Q: The target is the flagellar assembly factor FliW from Campylobacterota: MQYQVKSTILGFESVECVELNEIDELFSTLRSCDGSVSFTLVNPYALREYSFNLPIAVRVLLDINEDSKVMVYNIAVIQDPLDESCINFLAPLIFNQDNATMAQAVLDVKNHPGLGLAEPIKKFKA

The starting minibinder is: GKEKEKRLTKFFKELAKKLKLSPSQEKEATRAFEEFLEERDDDDDLADKIAIENRLMYIAQNQ

A model of the two together, with the target as the first chain:
Amino acid sequence: MQYQVKSTILGFESVECVELNEIDELFSTLRSCDGSVSFTLVNPYALREYSFNLPIAVRVLLDINEDSKVMVYNIAVIQDPLDESCINFLAPLIFNQDNATMAQAVLDVKNHPGLGLAEPIKKFKA
Amino acid sequence: GKEKEKRLTKFFKELAKKLKLSPSQEKEATRAFEEFLEERDDDDDLADKIAIENRLMYIAQNQ
């Protein structure tokens, strides 16, 4: 499914259209609509307890309400072994499936002290 | 500032090592990081770190 980018993926501001493809419960791919840029995404809810306060600006930009079908993914690098894969939990990608819009949110570190940048997957597995 | 550049350089080096970049990926990442430093207004440390991380993760996964 293709989504319009309403707030840019940081460092990739020219990407205005993306295609989200699910691989399995844990992994998805994100590609720019012209195919020039690709990311691996992880479903954080399959890895850990994950909750955050969605910034109001993002909620407004994506027109999110209580009935919206919202998906959350995090950019990751998959490693071998898999446990060493790294994930950015402070900048989730938010998708509103109802209106085909998406944005990268930036979470305030002081209000989310348990979330970090480039965290290895093994940190959240027993 | 100079202190922010030092913090970002440390972050970049630690991240490149953590992502196990190949020599060719490391060369590309270093060039991209140097261009990033030349173009940044210095007001948001977290946003800069996220942009660096997004770029390096892209390089690590797309080569």

A: All structures and binding outcomes here are computed predictions, untested by experiment.

Q: The first design is F11L+M57K. Binder Phe11 touches target Leu117, while Met57 nestles among target Ile75, Ala76, Val77, Cys86, Ile87 and Ala118. Does this help or harm binding?

A: It harms predicted binding severely, leaving no reliable bound pose. Burying lysine's charge in a nonpolar patch is a likely cause, though F11L may contribute.

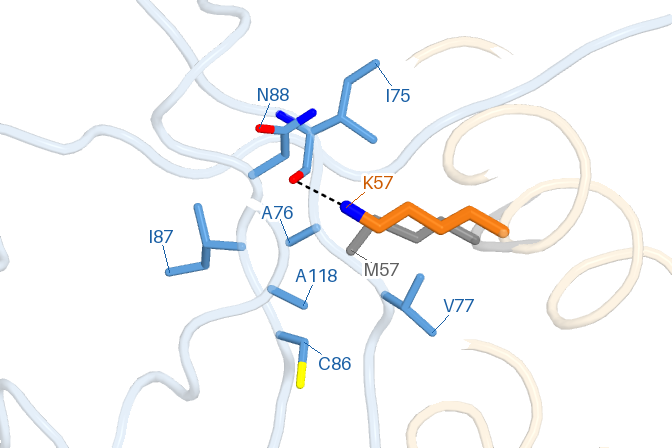
M57K is shown near target Ile75, Val77 and Cys86, with the old side chain gray, the new orange and target residues blue. The close-ups each come from a single predicted structure, whose polar contacts are dashed; the discussion ignores those that don't recur across predictions.

Q: In the binder's third helix, Glu53, Gln61 and Asn62 hydrogen-bond to the target backbone at Ala118, Ile78 and Ser38, respectively. Does E53Q+Q61M+N62A undermine the parent, meaning the best design so far?

A: Yes, badly: no convincing complex is predicted. Methionine and alanine cannot make the old side-chain bonds, and losing both together may be too costly.

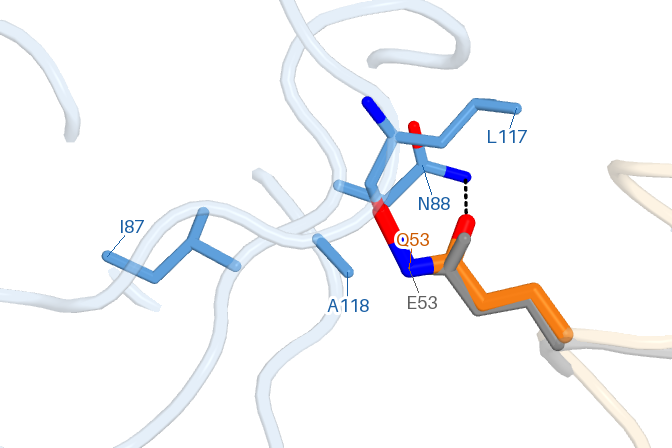
E53Q is shown with target Asn88, Leu117 and Ala118.

Q: Binder Ala60 touches target Val77, and Gln61 meets target Thr40 and Ile78. Does A60I+Q61H gain or lose affinity?

A: Neither; predicted affinity is conserved, and the parent stays. Ile60 still touches target Val77, and His61 hydrogen-bonds to target Ser38 and Thr40, perhaps offsetting packing lost by binder Leu19 and Met57.

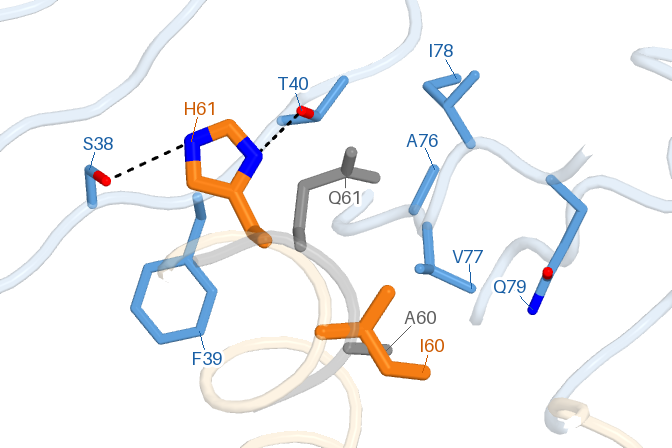
A60I+Q61H appears beside target Ser38, Thr40 and Val77.

Q: F11Y+L19P+E53D alters binder Phe11 and Glu53, both against target Leu117, and the loop residue Leu19, against target Val77 and Cys86. Does it help or harm?

A: It harms the prediction greatly, with no dependable pose. Proline may distort the loop, and the shorter aspartate may not reach the target.

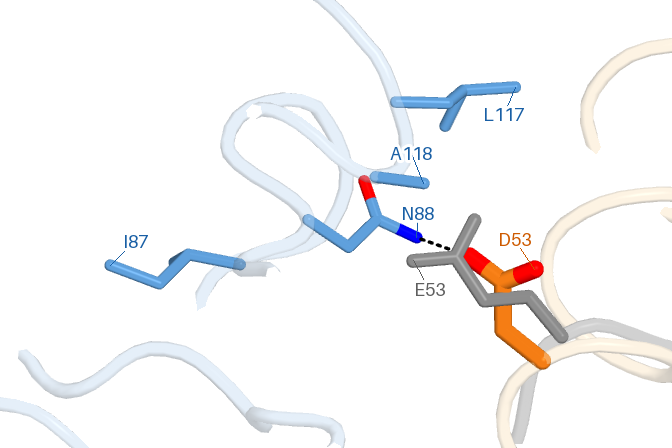
E53D is drawn with target Asn88, Leu117 and Ala118.

Q: Binder Leu19 rests on target Val77 and Cys86, and Gln61 bonds to target Ile78. Does L19N+Q61K undermine what the parent does well?

A: Yes, predicted binding falls sharply, and the binder's placement is uncertain. Asparagine probably suits that nonpolar surface poorly, but the lysine could also be responsible.

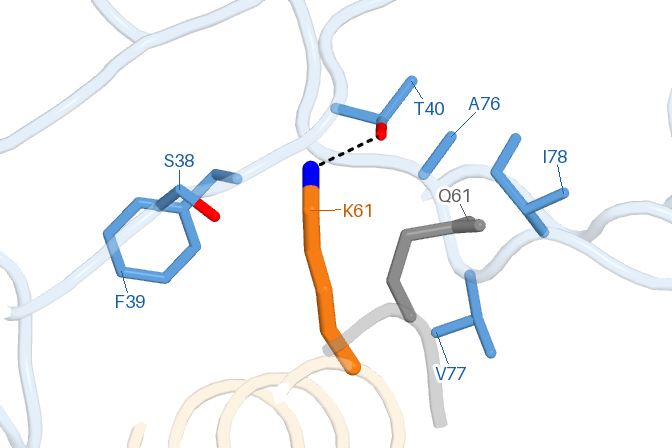
Q61K is shown near target Thr40 and Ile78.

Q: Binder Leu19 touches target Val77, Lys20 pairs with target Glu84, and Glu53 and Arg55 bond to the target backbone at Ala118 and Gly11. Does L19Y+K20S+E53K+R55F gain or lose affinity?

A: It loses much predicted affinity, and no trustworthy pose emerges. Removing a salt bridge, reversing a charge and enlarging a loop residue could each contribute.

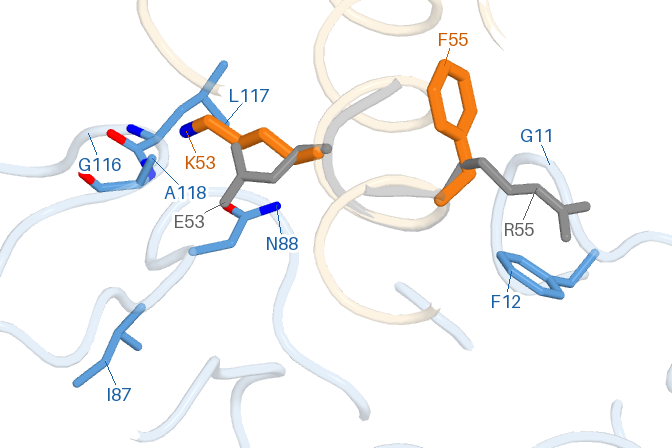
E53K and R55F are laid onto the parent's pose near target Gly11, Phe12, Asn88 and Ala118.

Q: Binder Ala47 only grazes target Leu10, while Ala60 touches target Val77. Tell me plainly whether A47K+A60K helps or harms.

A: It helps predicted binding and becomes the parent. Lys47 lies against target Leu10 and Val106, and Lys60 stays on target Val77. Lysine's long hydrocarbon stem can cover nonpolar surface while its charge remains in water, which may explain the pair's gain.

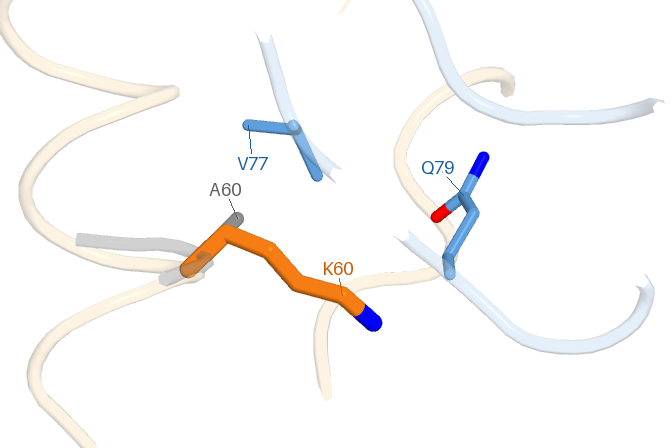
A60K appears with target Val77 and Gln79.

Q: Binder Leu15, in the first helix, brushes target Ala118. Ile50 touches target Leu10, Ala91 and Val106, and Glu53 meets target Asn88, Leu117 and Ala118. Does L15F+I50V+E53L undermine the parent?

A: No, it is predicted to build on it, and all three changes carry forward. Phe15 presses against target Cys86 and Ala118, Val50 keeps target Leu10 and Ala91, and Leu53 touches target Leu117. Binder positions 18 and 53 both lose their hydrogen bonds to target Ala118, so better nonpolar coverage may outweigh those bonds.

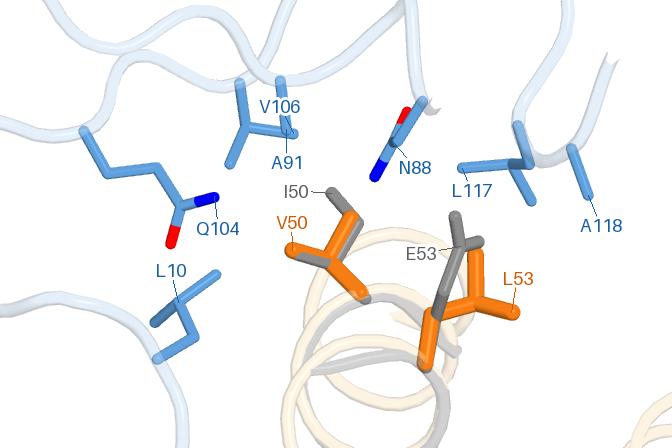
I50V and E53L are shown among target Leu10, Ala91, Val106 and Leu117.

Q: Binder Phe11, Leu19 and Ala51 touch target Leu117, Val77 and Leu10, respectively, while Asp48 has no lasting contact. Does F11A+L19I+D48A+A51T gain or lose affinity?

A: It gains predicted affinity and becomes the parent. Binder Ile19 and Thr51 keep the same partners, while Ala11 and Ala48 have none. Binder Phe15 now reaches target Leu117 and Lys18 regains its bond to target Ala118, though Arg55 loses its bond to target Gly11. The first helix may settle better, but no single change can be credited.

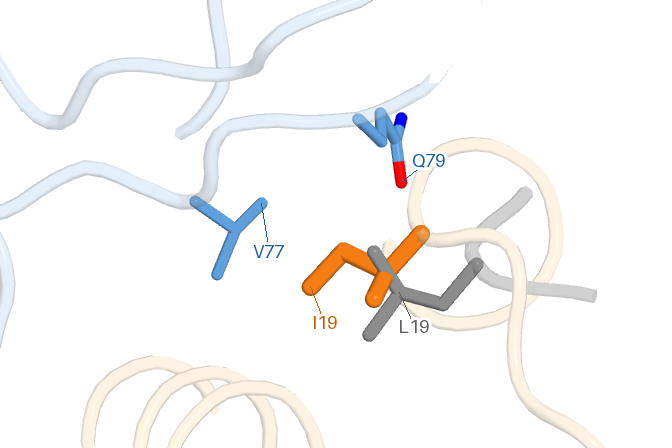
L19I is drawn beside target Val77 and Gln79.

Q: Binder Ile19 touches target Val77, Lys20 pairs with target Glu84, Leu53 meets target Asn88, Leu117 and Ala118, and Met57 covers target Ile75 through Val77 and Cys86. Does I19V+K20S+L53W+M57L help or harm?

A: It harms modelled binding greatly. Val19 keeps its contact, but Ser20 loses the salt bridge. Trp53 trades target Leu117 for Val77 and Cys86, and Leu57 touches only target Phe39 and Val77. Binder Thr51, Asn54 and Arg55 also lose contacts, suggesting that the bulky tryptophan unseats the helix.

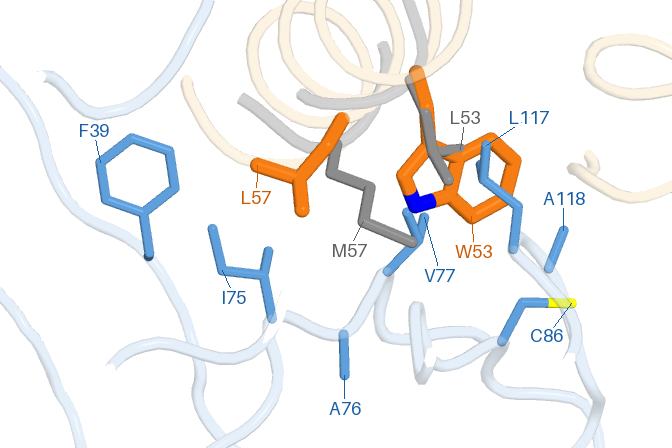
L53W and M57L appear among target Phe39, Val77, Cys86 and Leu117.

Q: Binder Gly1 has no regular partner, Ile19 touches target Val77, and Tyr58 lies against target Phe12, Val37 and Phe39. Does G1S+I19L+Y58H undermine the parent?

A: No, it keeps pace in the predictions, without replacing it. Ser1 stays free, Leu19 adds target Cys86, and His58 keeps tyrosine's partners, although binder Lys20 loses a bond to target Gln79. Another flat aromatic ring apparently serves at position 58.

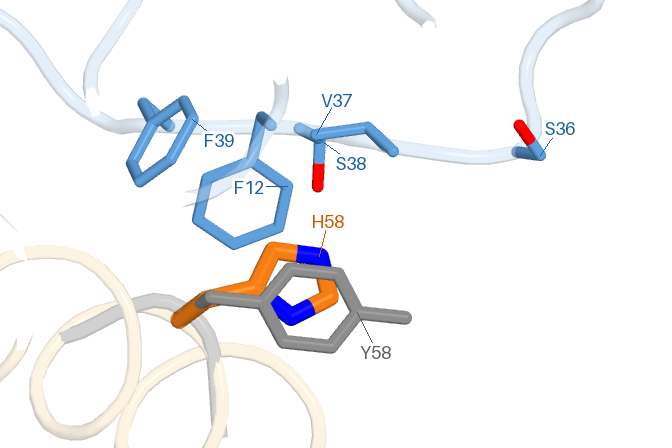
Y58H is shown with target Phe12, Val37 and Phe39.

Q: Binder Lys49 and Leu53 both touch target Leu117, with Leu53 also on target Asn88 and Ala118. Does K49R+L53F gain or lose affinity?

A: It loses predicted affinity heavily. Arg49 keeps its contact, but Phe53 leaves target Leu117 and reaches target Ile75, Val77 and Cys86, while binder Met57 loses target Ala76 and Cys86. Like tryptophan, the ring seems to intrude on the space used by position 57.

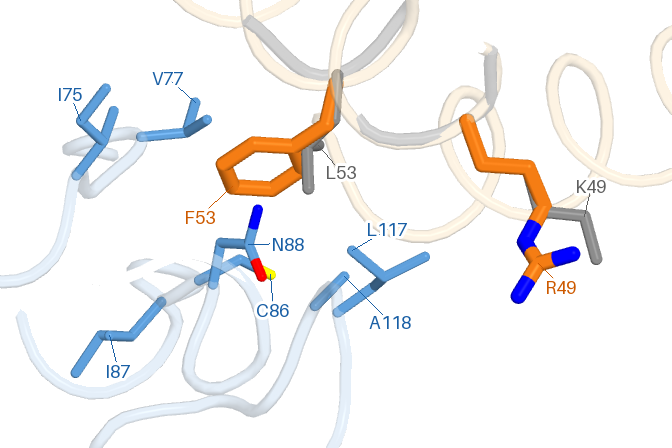
K49R+L53F is drawn near target Ile75, Val77, Cys86 and Leu117.

Q: Binder Lys20 bonds to target Gln79, Asp80 and Glu84, and Tyr58 covers target Phe12, Val37 and Phe39. Does K20F+Y58I help or harm?

A: It does major harm to predicted binding. Phe20 lies against target Gln79 and Glu84 without the polar bonds, and Ile58 reaches only target Phe12. A looser loop and a poorly covered aromatic patch could both matter.

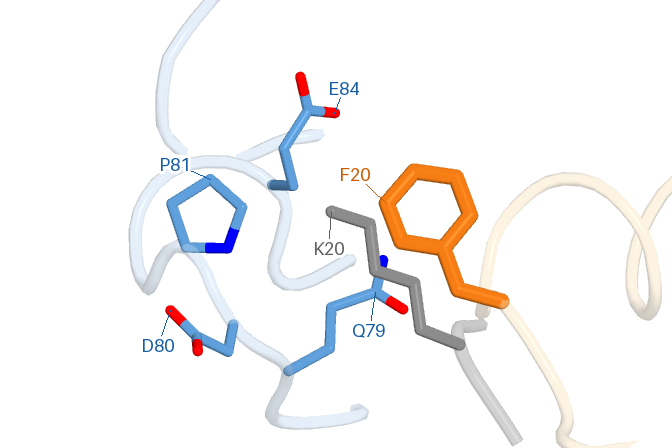
K20F appears beside target Gln79, Asp80 and Glu84.

Q: Binder Leu46 touches target Val106, Val109 and Leu117, and Arg55 leans on target Phe12. Does L46G+R55L undermine the parent?

A: No, computed binding holds level, and the parent stays. Gly46 only skims target Val106, but binder Val50 picks up that contact, and Leu55 keeps target Phe12. The packing at position 46 therefore looks dispensable.

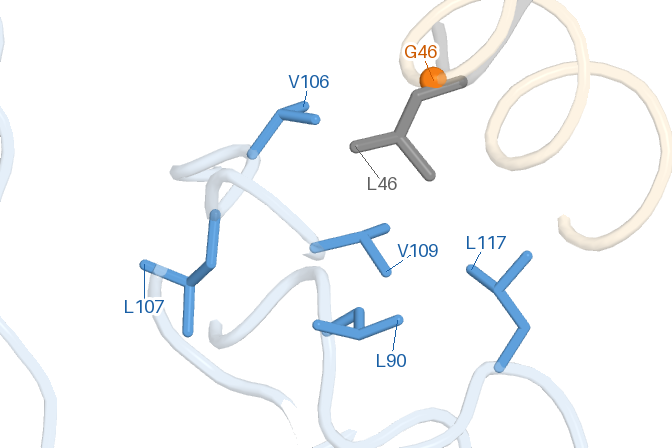
L46G is shown with target Val106, Val109 and Leu117.

Q: Binder Lys20 forms its salt bridge with target Glu84, Arg55 touches target Phe12, and Asn62 bonds to target Ser38. Does K20Y+R55H+N62L gain or lose affinity?

A: Neither; expected affinity is about equal, so the changes are not kept. Tyr20 hydrogen-bonds to target Glu84 and retains the backbone bond to target Gln79. His55 touches target Gly11 and Phe12, while Leu62 disengages. Tyrosine's hydroxyl may stand in for the salt bridge.

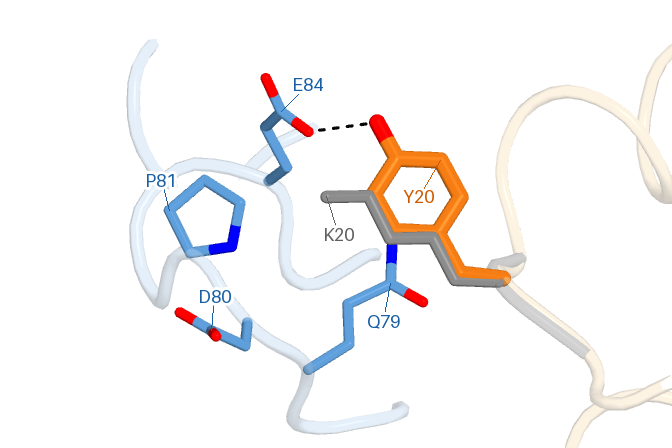
K20Y is drawn with target Gln79, Asp80 and Glu84.

Q: Binder Lys20 holds the target loop around Gln79, Lys47 touches target Leu10 and Val106, and Leu53 meets target Asn88, Leu117 and Ala118. Does K20P+K47F+L53A help or harm?

A: It harms predicted binding. Phe47 keeps lysine's partners, but Pro20 hardly reaches target Gln79, and Ala53 only grazes target Leu117. Lost loop bonds and an underfilled space at position 53 are plausible causes.

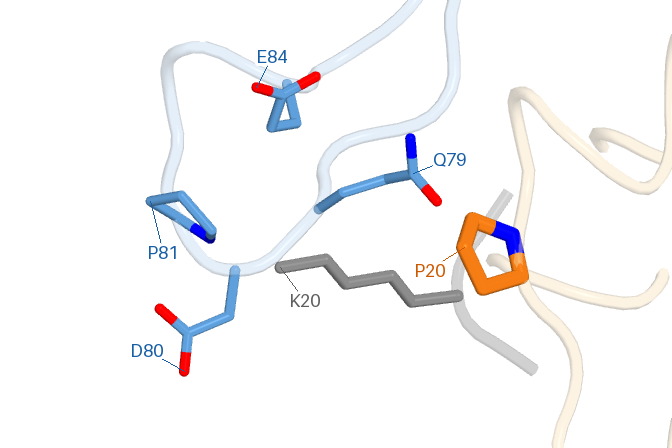
K20P appears near target Gln79, Pro81 and Glu84.

Q: Binder Ile19 and Met57 share target Val77, with Met57 also on target Ile75, Ala76 and Cys86. Does I19N+M57T undermine the parent?

A: Yes, by a wide predicted margin. Asn19 still touches target Val77, but Thr57 meets only target Phe39 and Val77, and binder Phe15 and Lys18 lose packing against target Ala118. These more polar side chains probably cover the hydrophobic strand poorly.

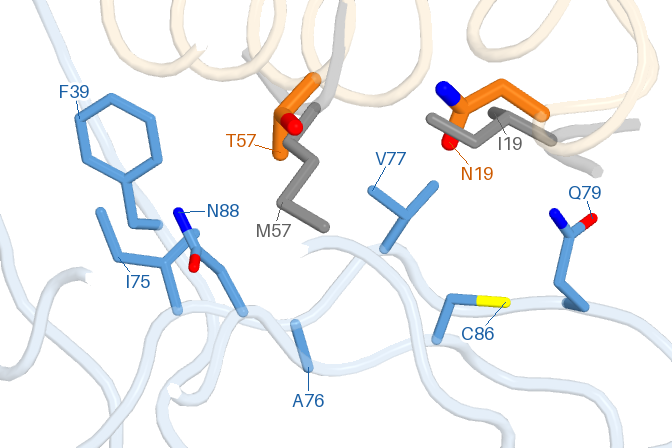
I19N+M57T is shown among target Phe39, Ile75, Val77 and Cys86.

Q: Binder Ile19 and Lys60 touch target Val77, and Tyr58 sits against target Phe12, Val37 and Phe39. Does I19V+Y58E+K60M gain or lose affinity?

A: It loses a great deal of predicted affinity. Each new residue keeps the old partners, so those contacts don't explain it, though binder Lys18, Lys20 and Leu53 lose some of theirs. Placing glutamate's charge against nonpolar residues may be the main cost.

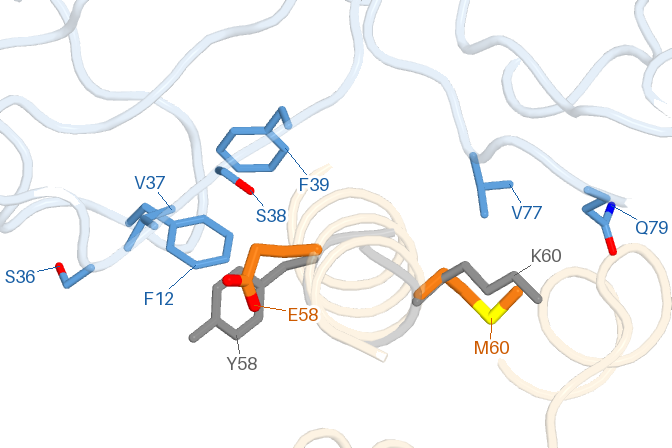
Y58E and K60M are drawn with target Phe12, Val37, Phe39 and Val77.

Q: Binder Ile19 rests on target Val77, and Arg55 on target Phe12. Does I19N+R55W help or harm?

A: It harms predicted binding severely, with no credible pose. Every design with asparagine at binder position 19 fares badly, which points to that change, though tryptophan's bulk may contribute.

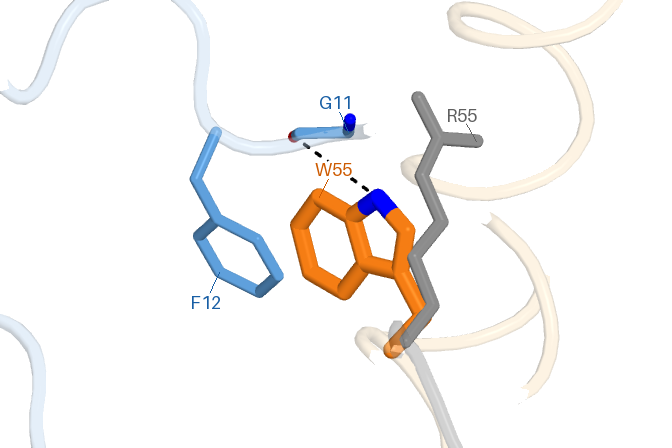
R55W appears beside target Gly11 and Phe12.

Q: Which design is best overall?

A: The one combining A47K+A60K, L15F+I50V+E53L and F11A+L19I+D48A+A51T. It is predicted to bind far better than the start, with a confidently modelled interface.

Its sequence is: GKEKEKRLTKAFKEFAKKIKLSPSQEKEATRAFEEFLEERDDDDDLKAKVTILNRLMYIKQNQ

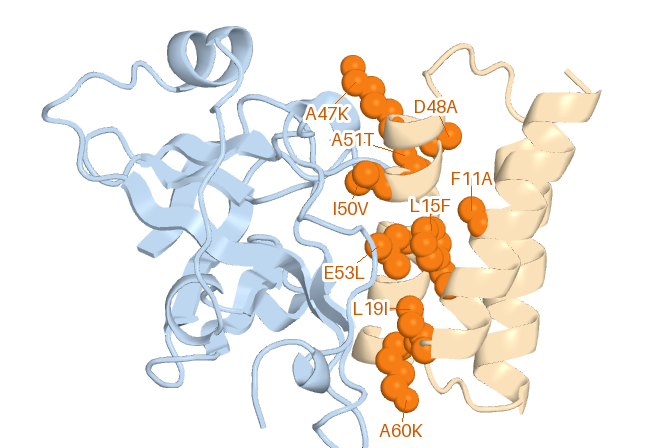
The final complex is shown with the target pale blue, the binder pale orange and side chains differing from the start as orange spheres.

Q: What does this target want from a binder?

A: The predictions favor a snug, largely nonpolar face on the third helix, supported by the first helix and the loop after it. Because changes come in groups, each position's preference is an inference.

At the center, they favor binder Met57 against target Ile75 through Val77 and Cys86, a medium-sized Leu53 beside target Leu117, and tyrosine or histidine at 58 against target Phe12, Val37 and Phe39. The binder's loop does best with leucine or isoleucine at 19, on target Val77, and lysine or tyrosine at 20, bonding to target Glu84.

Around these, the best design carries Phe15, Lys47, Val50 and Lys60, and its unchanged Asn54 hydrogen-bonds to target Leu10 and Gln104. Binder positions 46, 55, 61 and 62 tolerate some substitution.

The predictions argue against large rings or alanine at binder position 53, lysine or shorter side chains at 57, glutamate or isoleucine at 58, asparagine or valine at 19, and proline at 19 or 20.